An antibody that covers a surface of helices, strands and loops must displace water from polar and nonpolar groups alike. Burying hydrocarbon is generally favorable, but burying an amide or a charge is costly unless it finds a partner. This was the problem posed by a site on an archaeal TATA-box-binding protein, against which a series of antibody Fv variants was ranked. All structures and outcomes here were computed by a structure prediction model, not measured, and real binding may differ.

The target sequence was: MVKMIRVNVSITNVSAERFWDARKPIPPIKINTNLNLVAVEKKKEDFLEVPFVLTVNYNPSIAQISMKGRAFVTGNKDEVGKIHKDYKEKKPPPPVIVQSISNVVFVESVLISRTLNIPPPIPLPTIPAKKPSEERPSKLDYTA

The starting heavy and light chains were: VH: EVTLKESGPALVKPTQTLTLTCTFSGFSLSDLFMGLGWIRQPPGKALEWLANIYLFGKKVYNPSLKNRLTISKDTSKNQVVLTMTNMDPVDTATYYCARSLGEKGIVWGQGTMVTVSS VL: DIQMTQSPSSLSASVGDRVTITCLASEDVSDYLAWYQQKPGKAPKLLIYAASNLQSGVPSRFSGSGSGTDYTLTISSLQPEDFATYYCQQQFWFPLTFGGGTKVEIK

A model of the two together, with the target as the first chain:
Amino acid sequence: MVKMIRVNVSITNVSAERFWDARKPIPPIKINTNLNLVAVEKKKEDFLEVPFVLTVNYNPSIAQISMKGRAFVTGNKDEVGKIHKDYKEKKPPPPVIVQSISNVVFVESVLISRTLNIPPPIPLPTIPAKKPSEERPSKLDYTA
Amino acid sequence: EVTLKESGPALVKPTQTLTLTCTFSGFSLSDLFMGLGWIRQPPGKALEWLANIYLFGKKVYNPSLKNRLTISKDTSKNQVVLTMTNMDPVDTATYYCARSLGEKGIVWGQGTMVTVSS
Amino acid sequence: DIQMTQSPSSLSASVGDRVTITCLASEDVSDYLAWYQQKPGKAPKLLIYAASNLQSGVPSRFSGSGSGTDYTLTISSLQPEDFATYYCQQQFWFPLTFGGGTKVEIK
């Protein structure tokens, strides 16, 4: 049952810089993010590439994260053809492509923000205080 | 488990702009990877998707309503906001906040009824 | 836009009956097809995702099948709590689109 389109995401460039002196109190921060899917490039009848750029700005002049990469998309000829046609007609690519890219760049952006000792670019959910175990042992119990 | 709660006016006059707010809470880390958006249902009629906003601000709109819709996200308040201009009585509907789970379908808020009349 | 044509638009059945609802997509939606149940005054509830996967907590009498453009929801033995309107929905192409709904009523 392999009829679903396949998306593989590869980050090709990462740059990040903290401008604010780590020894000083951090002022209130406004975080602005922009994920741009630059193009849809049909490479074969069953294959496309979607270059993308993520930019995260920590204002005022606190930090910046930039990531570039490509989504590699494999599907049947009709699907690939329609995705490419939609792009030429200024229509967005399917949700699965947007979501796949977002998943990868999110994970990497959180890691980079930790490396620079700046807040994550998206508020993370609060992790509850550890409660008495109500579940059978698992890898989650091991890692908690 | 995530909670989605819609808020906004129950009554709007024709030509006015509707602003709806969805507040989400109690979400897991995986909830951050999913699209958030709005779907409406006129009384007794089928569901109609309006707009989604994705984790890093990518916005997608129903092309039939594109010129009337604006979606935005305030991550500091855990809110997604929909603005719809030039309301008309045909826009009377229940408006749902929705979280798209990718291939796993949609998780819905309880909905808020918006009536457009003089 | 992908038109989702759902049939029948309504049906009446008895408790214990097998009920079948069909959904035709105007183009291939690659199994990105979901089924929802909606009771009056309530939000839709996810039943089936990815054409054939049963959502957690949904009774096993519900099943989904099909591929490409042709999809089916089956209720193997209708129960009193199954009175509702059922919607199919594709989420492979933008705009996301829904079927017109099938209202299931008891005789």

Numbering ran sequentially along each chain, without an antibody numbering scheme. Binder residues are marked heavy or light, and all others belong to the target. Each mutant was made from, and compared with, the best design so far, called the baseline.

The first mutant carried heavy F33->W, in CDR-H1. The phenylalanine lay against N103 and F106 of a target helix, and its backbone hydrogen-bonded to Q99. Predicted binding was essentially unchanged, and the start remained the baseline. Tryptophan reproduced these contacts, while a salt bridge between light E27 and K82 was lost. The larger ring apparently found nothing more to engage.

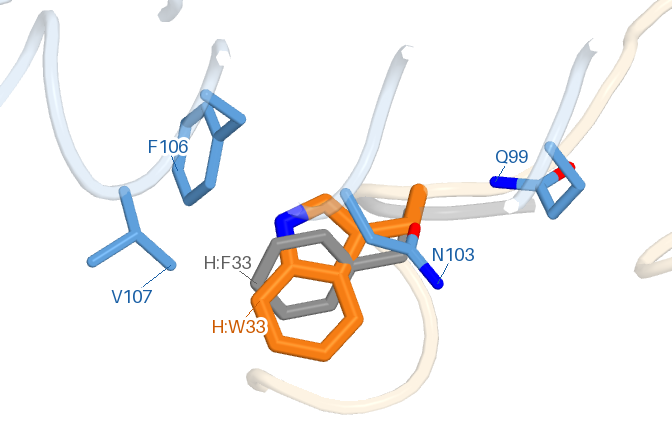
Heavy F33->W is shown with the old side chain in gray, the new one in orange, and target Q99, N103 and F106 in blue. These views use one predicted model apiece and draw its polar contacts as dashes; the discussion ignores those that don't recur across predictions.

Heavy F33->R replaced the same ring beside N103 and F106 with a flexible, charged side chain. Predicted binding improved, and this mutant became the baseline. Arginine touched S102, N103 and F106 and hydrogen-bonded to N103. The loop also resettled: heavy S30 reached F106 and the heavy M34 backbone bonded to Q99, while heavy L32 left F106 and P125. A side chain with a polar tip probably suited this partly polar helix face better than either aromatic ring.

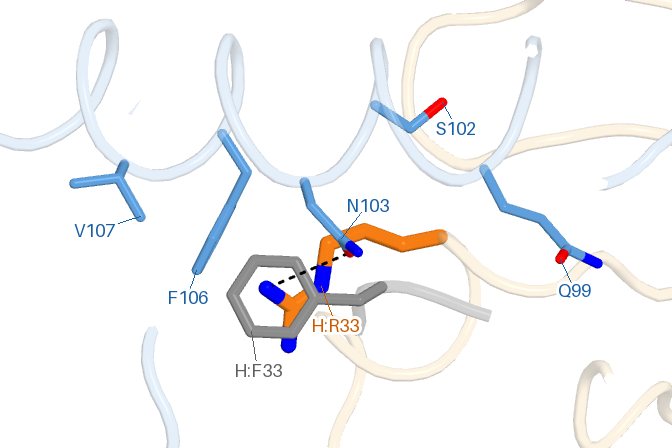
Heavy F33->R is shown with target Q99, S102, N103 and F106.

Light W93->F + light F94->L altered adjacent residues of CDR-L3. The tryptophan had rested on E79, K82, I83 and P94, and the phenylalanine on P92, P94 and P95. The result was a large predicted loss. The antibody could not be placed on the target with confidence, so no new contacts could be read. Shrinking both side chains may have removed too much packing surface, but this mutant alone could not divide the effect between them.

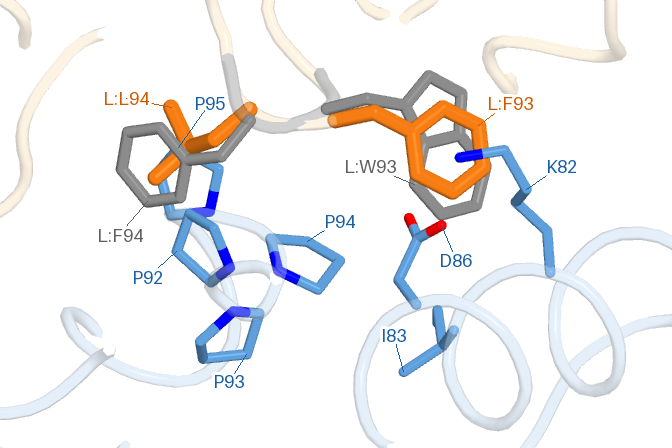
Light W93->F + light F94->L is shown with target K82, I83, D86 and P92 through P95.

In CDR-H1, heavy S30->D put a carboxylate where serine had touched F106. Predicted binding was reduced. Aspartate made no stable contact with the target, and heavy R33 lost its hydrogen bond to N103, although heavy L32 returned to F106 and P125. A negative charge is poorly accommodated against a phenyl ring, and keeping it in water may have rearranged the loop.

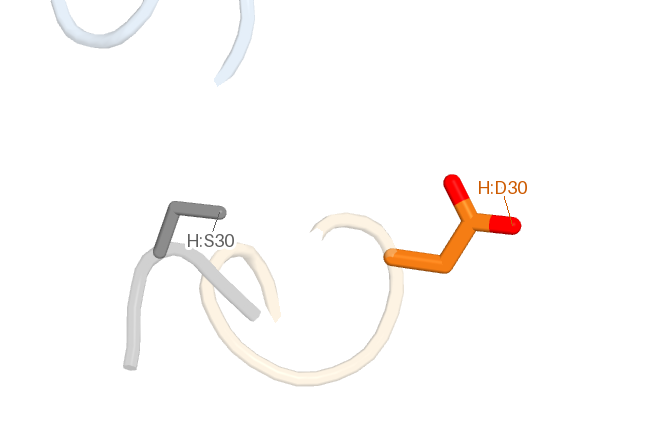
Heavy S30->D is shown with the old binder laid onto the new pose and no target residue near enough to draw.

Light W93->F was next made alone, at the tryptophan that spanned E79, K82, I83 and P94. It gave a predicted loss. Phenylalanine retained only K82, suggesting that the breadth of the indole was needed to reach both the helix and the proline loop. The loss was smaller than in the double mutant, so light F94->L had probably added to the damage there.

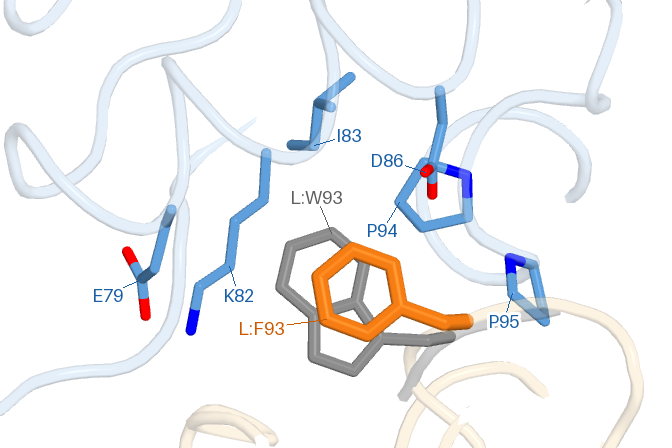
Light W93->F is shown with target E79, K82, I83 and P94.

Heavy I53->T + heavy L55->I changed CDR-H2. Heavy I53 had no lasting contact with the target, whereas heavy L55 lay on F106 and I122. The pair reduced predicted binding. Threonine likewise stayed out of steady contact, and the new isoleucine kept the leucine's partners and added S102, while contacts shifted in CDR-H1. These changes did not clearly explain the result, and neither substitution could be singled out.

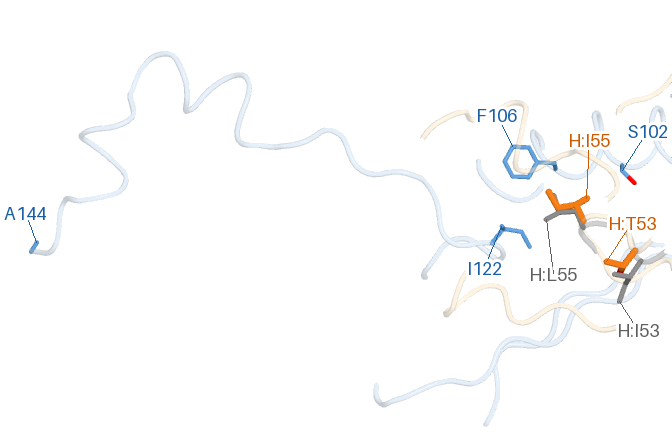
Heavy I53->T + heavy L55->I is shown with target S102, F106 and I122.

With light W93->Q, an amide replaced the indole that had covered E79, K82, I83 and P94. Predicted binding was greatly reduced, and no reliable model of the complex emerged. The order at this position was therefore tryptophan, phenylalanine, glutamine. Despite its charged residues, the patch seemed to favor a broad ring able to lie on proline, isoleucine and the hydrocarbon stem of lysine.

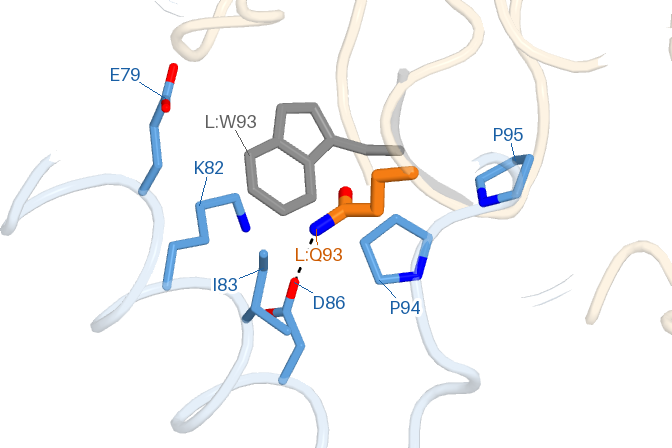
Light W93->Q is shown with target E79, K82, I83 and P94.

Light Q91->W enlarged a CDR-L3 residue that only grazed P95. A predicted loss followed. Tryptophan made no more of that contact than glutamine had, and heavy R33 lost its hydrogen bond to N103. The added bulk may have disturbed neighboring antibody loops without covering any more of the target.

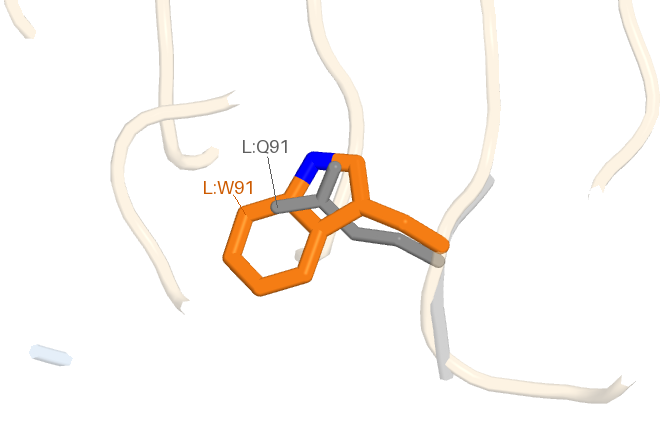
Light Q91->W is shown with no target residue near enough to draw.

Heavy G57->M added a side chain in CDR-H2, where glycine had been in marginal contact with T33 and A144. Predicted binding was reduced. Methionine reached V98, but heavy K58 lost its own contact with V98, and the backbone of heavy F56 no longer hydrogen-bonded to T33. The long side chain seemed to have displaced a neighbor and drawn the loop away from the target strand.

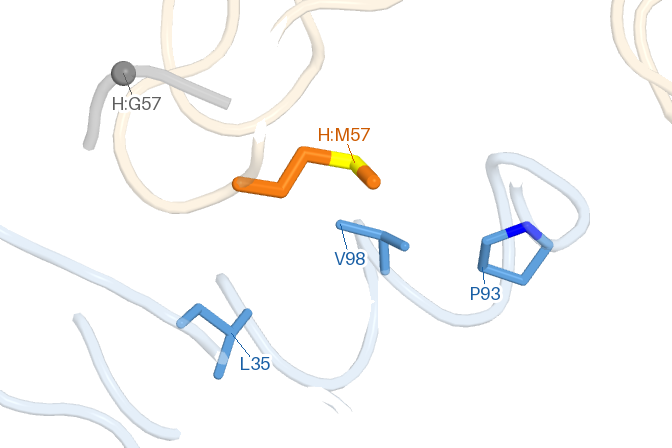
Heavy G57->M is shown with target L35, P93 and V98, the old binder laid onto the new pose.

Heavy I53->F placed a ring at a position that had no steady partner on the target. The outcome was a predicted loss. Phenylalanine found no partner either, but CDR-H1 contacts shifted toward L124 and P125, with heavy S30 leaving F106 and heavy R33 leaving S102. The isoleucine may have supported the loops from within, a role also consistent with the earlier mutant containing threonine.

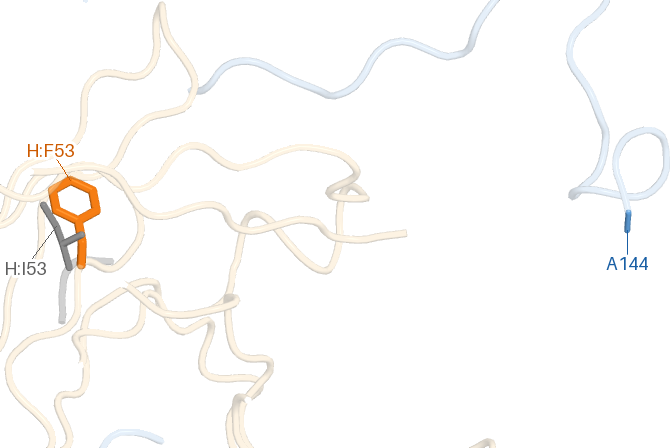
Heavy I53->F is shown with target A144.

Heavy K58->L removed a charge from CDR-H2, where lysine had leaned on V98. Predicted binding was greatly improved, and the substitution joined heavy R33 in the baseline. Leucine kept V98 and added L35 and L37, bridging a target helix and strand. Among other shifts, heavy P63 and heavy T75 in the framework met K91 and P123, respectively. The likely reason for the gain was that a branched hydrocarbon could fill this aliphatic patch without the cost of stripping water from a charge.

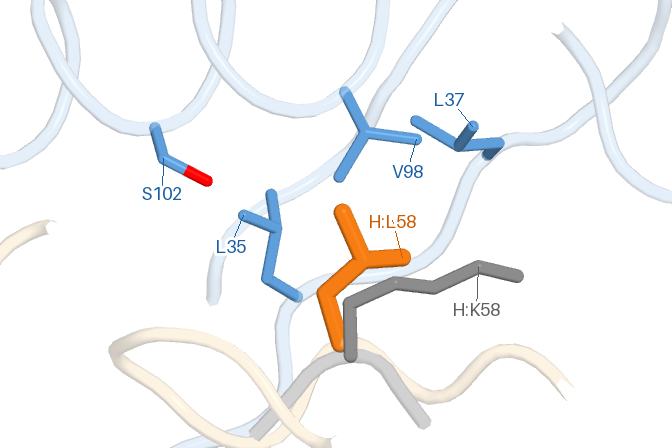
Heavy K58->L is shown with target L35, L37, V98 and S102.

On this baseline, heavy L55->F enlarged a leucine that sat against F106. The substitution reduced predicted binding. The ring lay on P121, I122 and P123 instead of F106, and neighboring heavy F56 lost I122. Phenylalanine was probably too large for the leucine's place, and its new contacts came at the expense of existing ones.

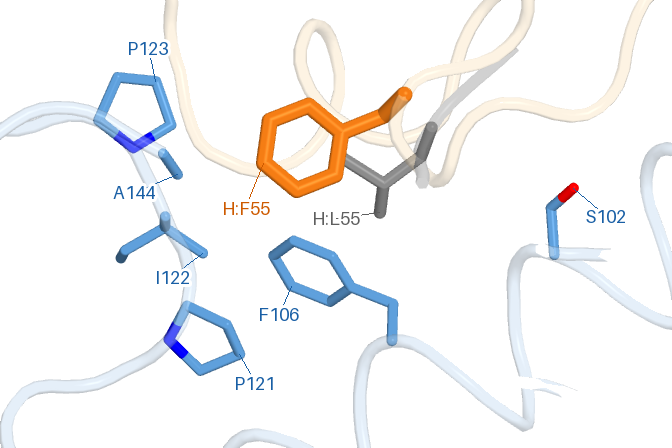
Heavy L55->F is shown with target F106, P121, I122 and P123.

Heavy F56->L + heavy G57->N changed the part of CDR-H2 that ran along the target strand. The phenylalanine had contacted T33, L54, V105, F106, S109, P121 and I122, with backbone hydrogen bonds to T33, N34 and L35, while the glycine only brushed T33 and L35. The pair gave a predicted gain, and both substitutions entered the baseline. Leucine gave up S109 and the bond to N34, but kept the rest and added packing against L35. Asparagine hydrogen-bonded to both the backbone and the side chain of T33. Unlike the earlier methionine, a short amide may have secured the loop to the strand, although neither substitution was tested alone.

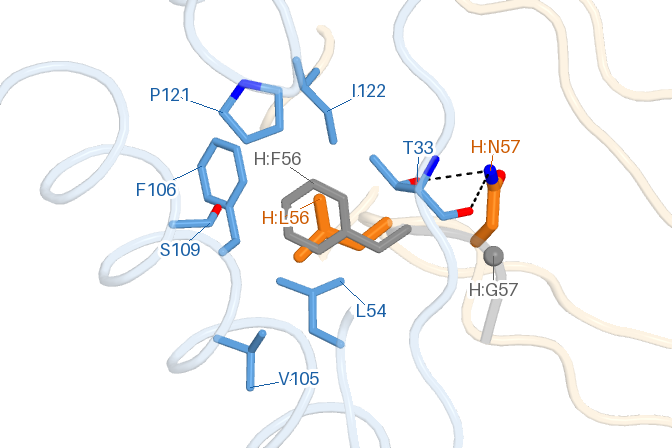
Heavy F56->L + heavy G57->N is shown with target T33, L54, V105, F106, P121 and I122.

Heavy R33->Q + light F94->H involved both chains. By this stage the arginine simply rested against N103, and the phenylalanine still covered P92, P94 and P95. Predicted binding was about unchanged, so the baseline was kept. Glutamine touched N103 and bonded through its backbone to Q99. Histidine held P92 and P95, exchanging the P94 contact for a hydrogen bond to the P93 backbone. Each may have preserved the essential feature, a flexible polar chain or a flat ring, though opposing effects could also have cancelled.

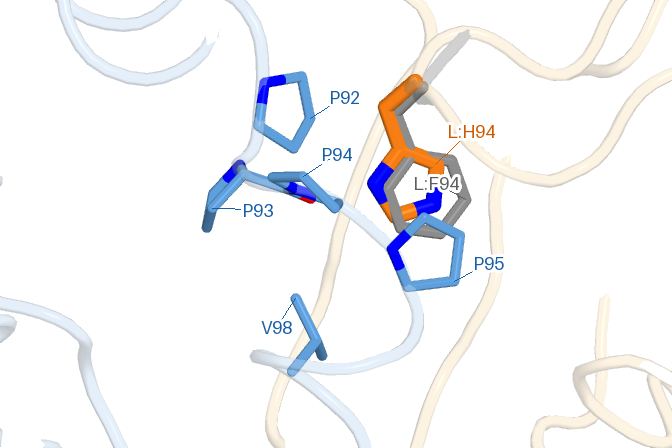
Light F94->H is shown with target P92 through P95 and V98.

Heavy Y54->Q replaced a CDR-H2 tyrosine that lay across V98 and Q99. Predicted binding was reduced. Glutamine still touched V98 and formed a hydrogen bond to Q99, as did the backbone of heavy R33. Such bonds must compete with water, and they probably did not repay the loss of the ring's packing surface.

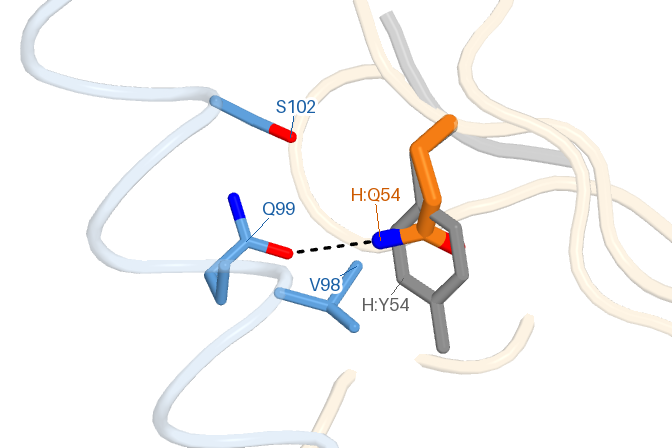
Heavy Y54->Q is shown with target V98, Q99 and S102.

The best design overall thus carried heavy F33->R + heavy F56->L + heavy G57->N + heavy K58->L, with the light chain unaltered. Its interface was modelled with confidence, and its predicted binding was greatly improved over the start.

Its sequences were: VH: EVTLKESGPALVKPTQTLTLTCTFSGFSLSDLRMGLGWIRQPPGKALEWLANIYLLNLKVYNPSLKNRLTISKDTSKNQVVLTMTNMDPVDTATYYCARSLGEKGIVWGQGTMVTVSS VL: DIQMTQSPSSLSASVGDRVTITCLASEDVSDYLAWYQQKPGKAPKLLIYAASNLQSGVPSRFSGSGSGTDYTLTISSLQPEDFATYYCQQQFWFPLTFGGGTKVEIK

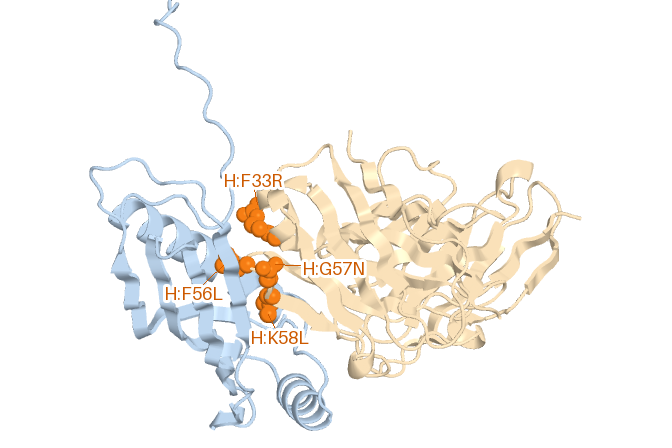
The whole final complex is shown with the target in pale blue, the binder in pale orange, and side chains that differ from the start as orange spheres.

Against this target, the predictions favored a largely nonpolar CDR-H2 hydrogen-bonded to the strand at T33 and L35. The clearest preference was for leucine over lysine at heavy 58, facing L35, L37 and V98. Leucine at heavy 56 and asparagine at heavy 57 were favored as a pair, alongside tyrosine at heavy 54 on V98 and Q99 and leucine at heavy 55 on F106 and I122. Beside N103, heavy 33 was best served by a flexible polar residue, arginine or possibly glutamine. On the light chain, the predictions favored tryptophan at 93 against K82, I83 and P94, and a flat ring at 94 against the target's prolines.

They disfavored shrinking light W93, trading the heavy Y54 ring for an amide, and placing an acid at heavy 30 or methionine at heavy 57. Larger aromatic residues at heavy 53, heavy 55 and light 91 also brought predicted losses. Added hydrophobicity was favored only where it met a nonpolar patch and left the loop's hold on the target intact.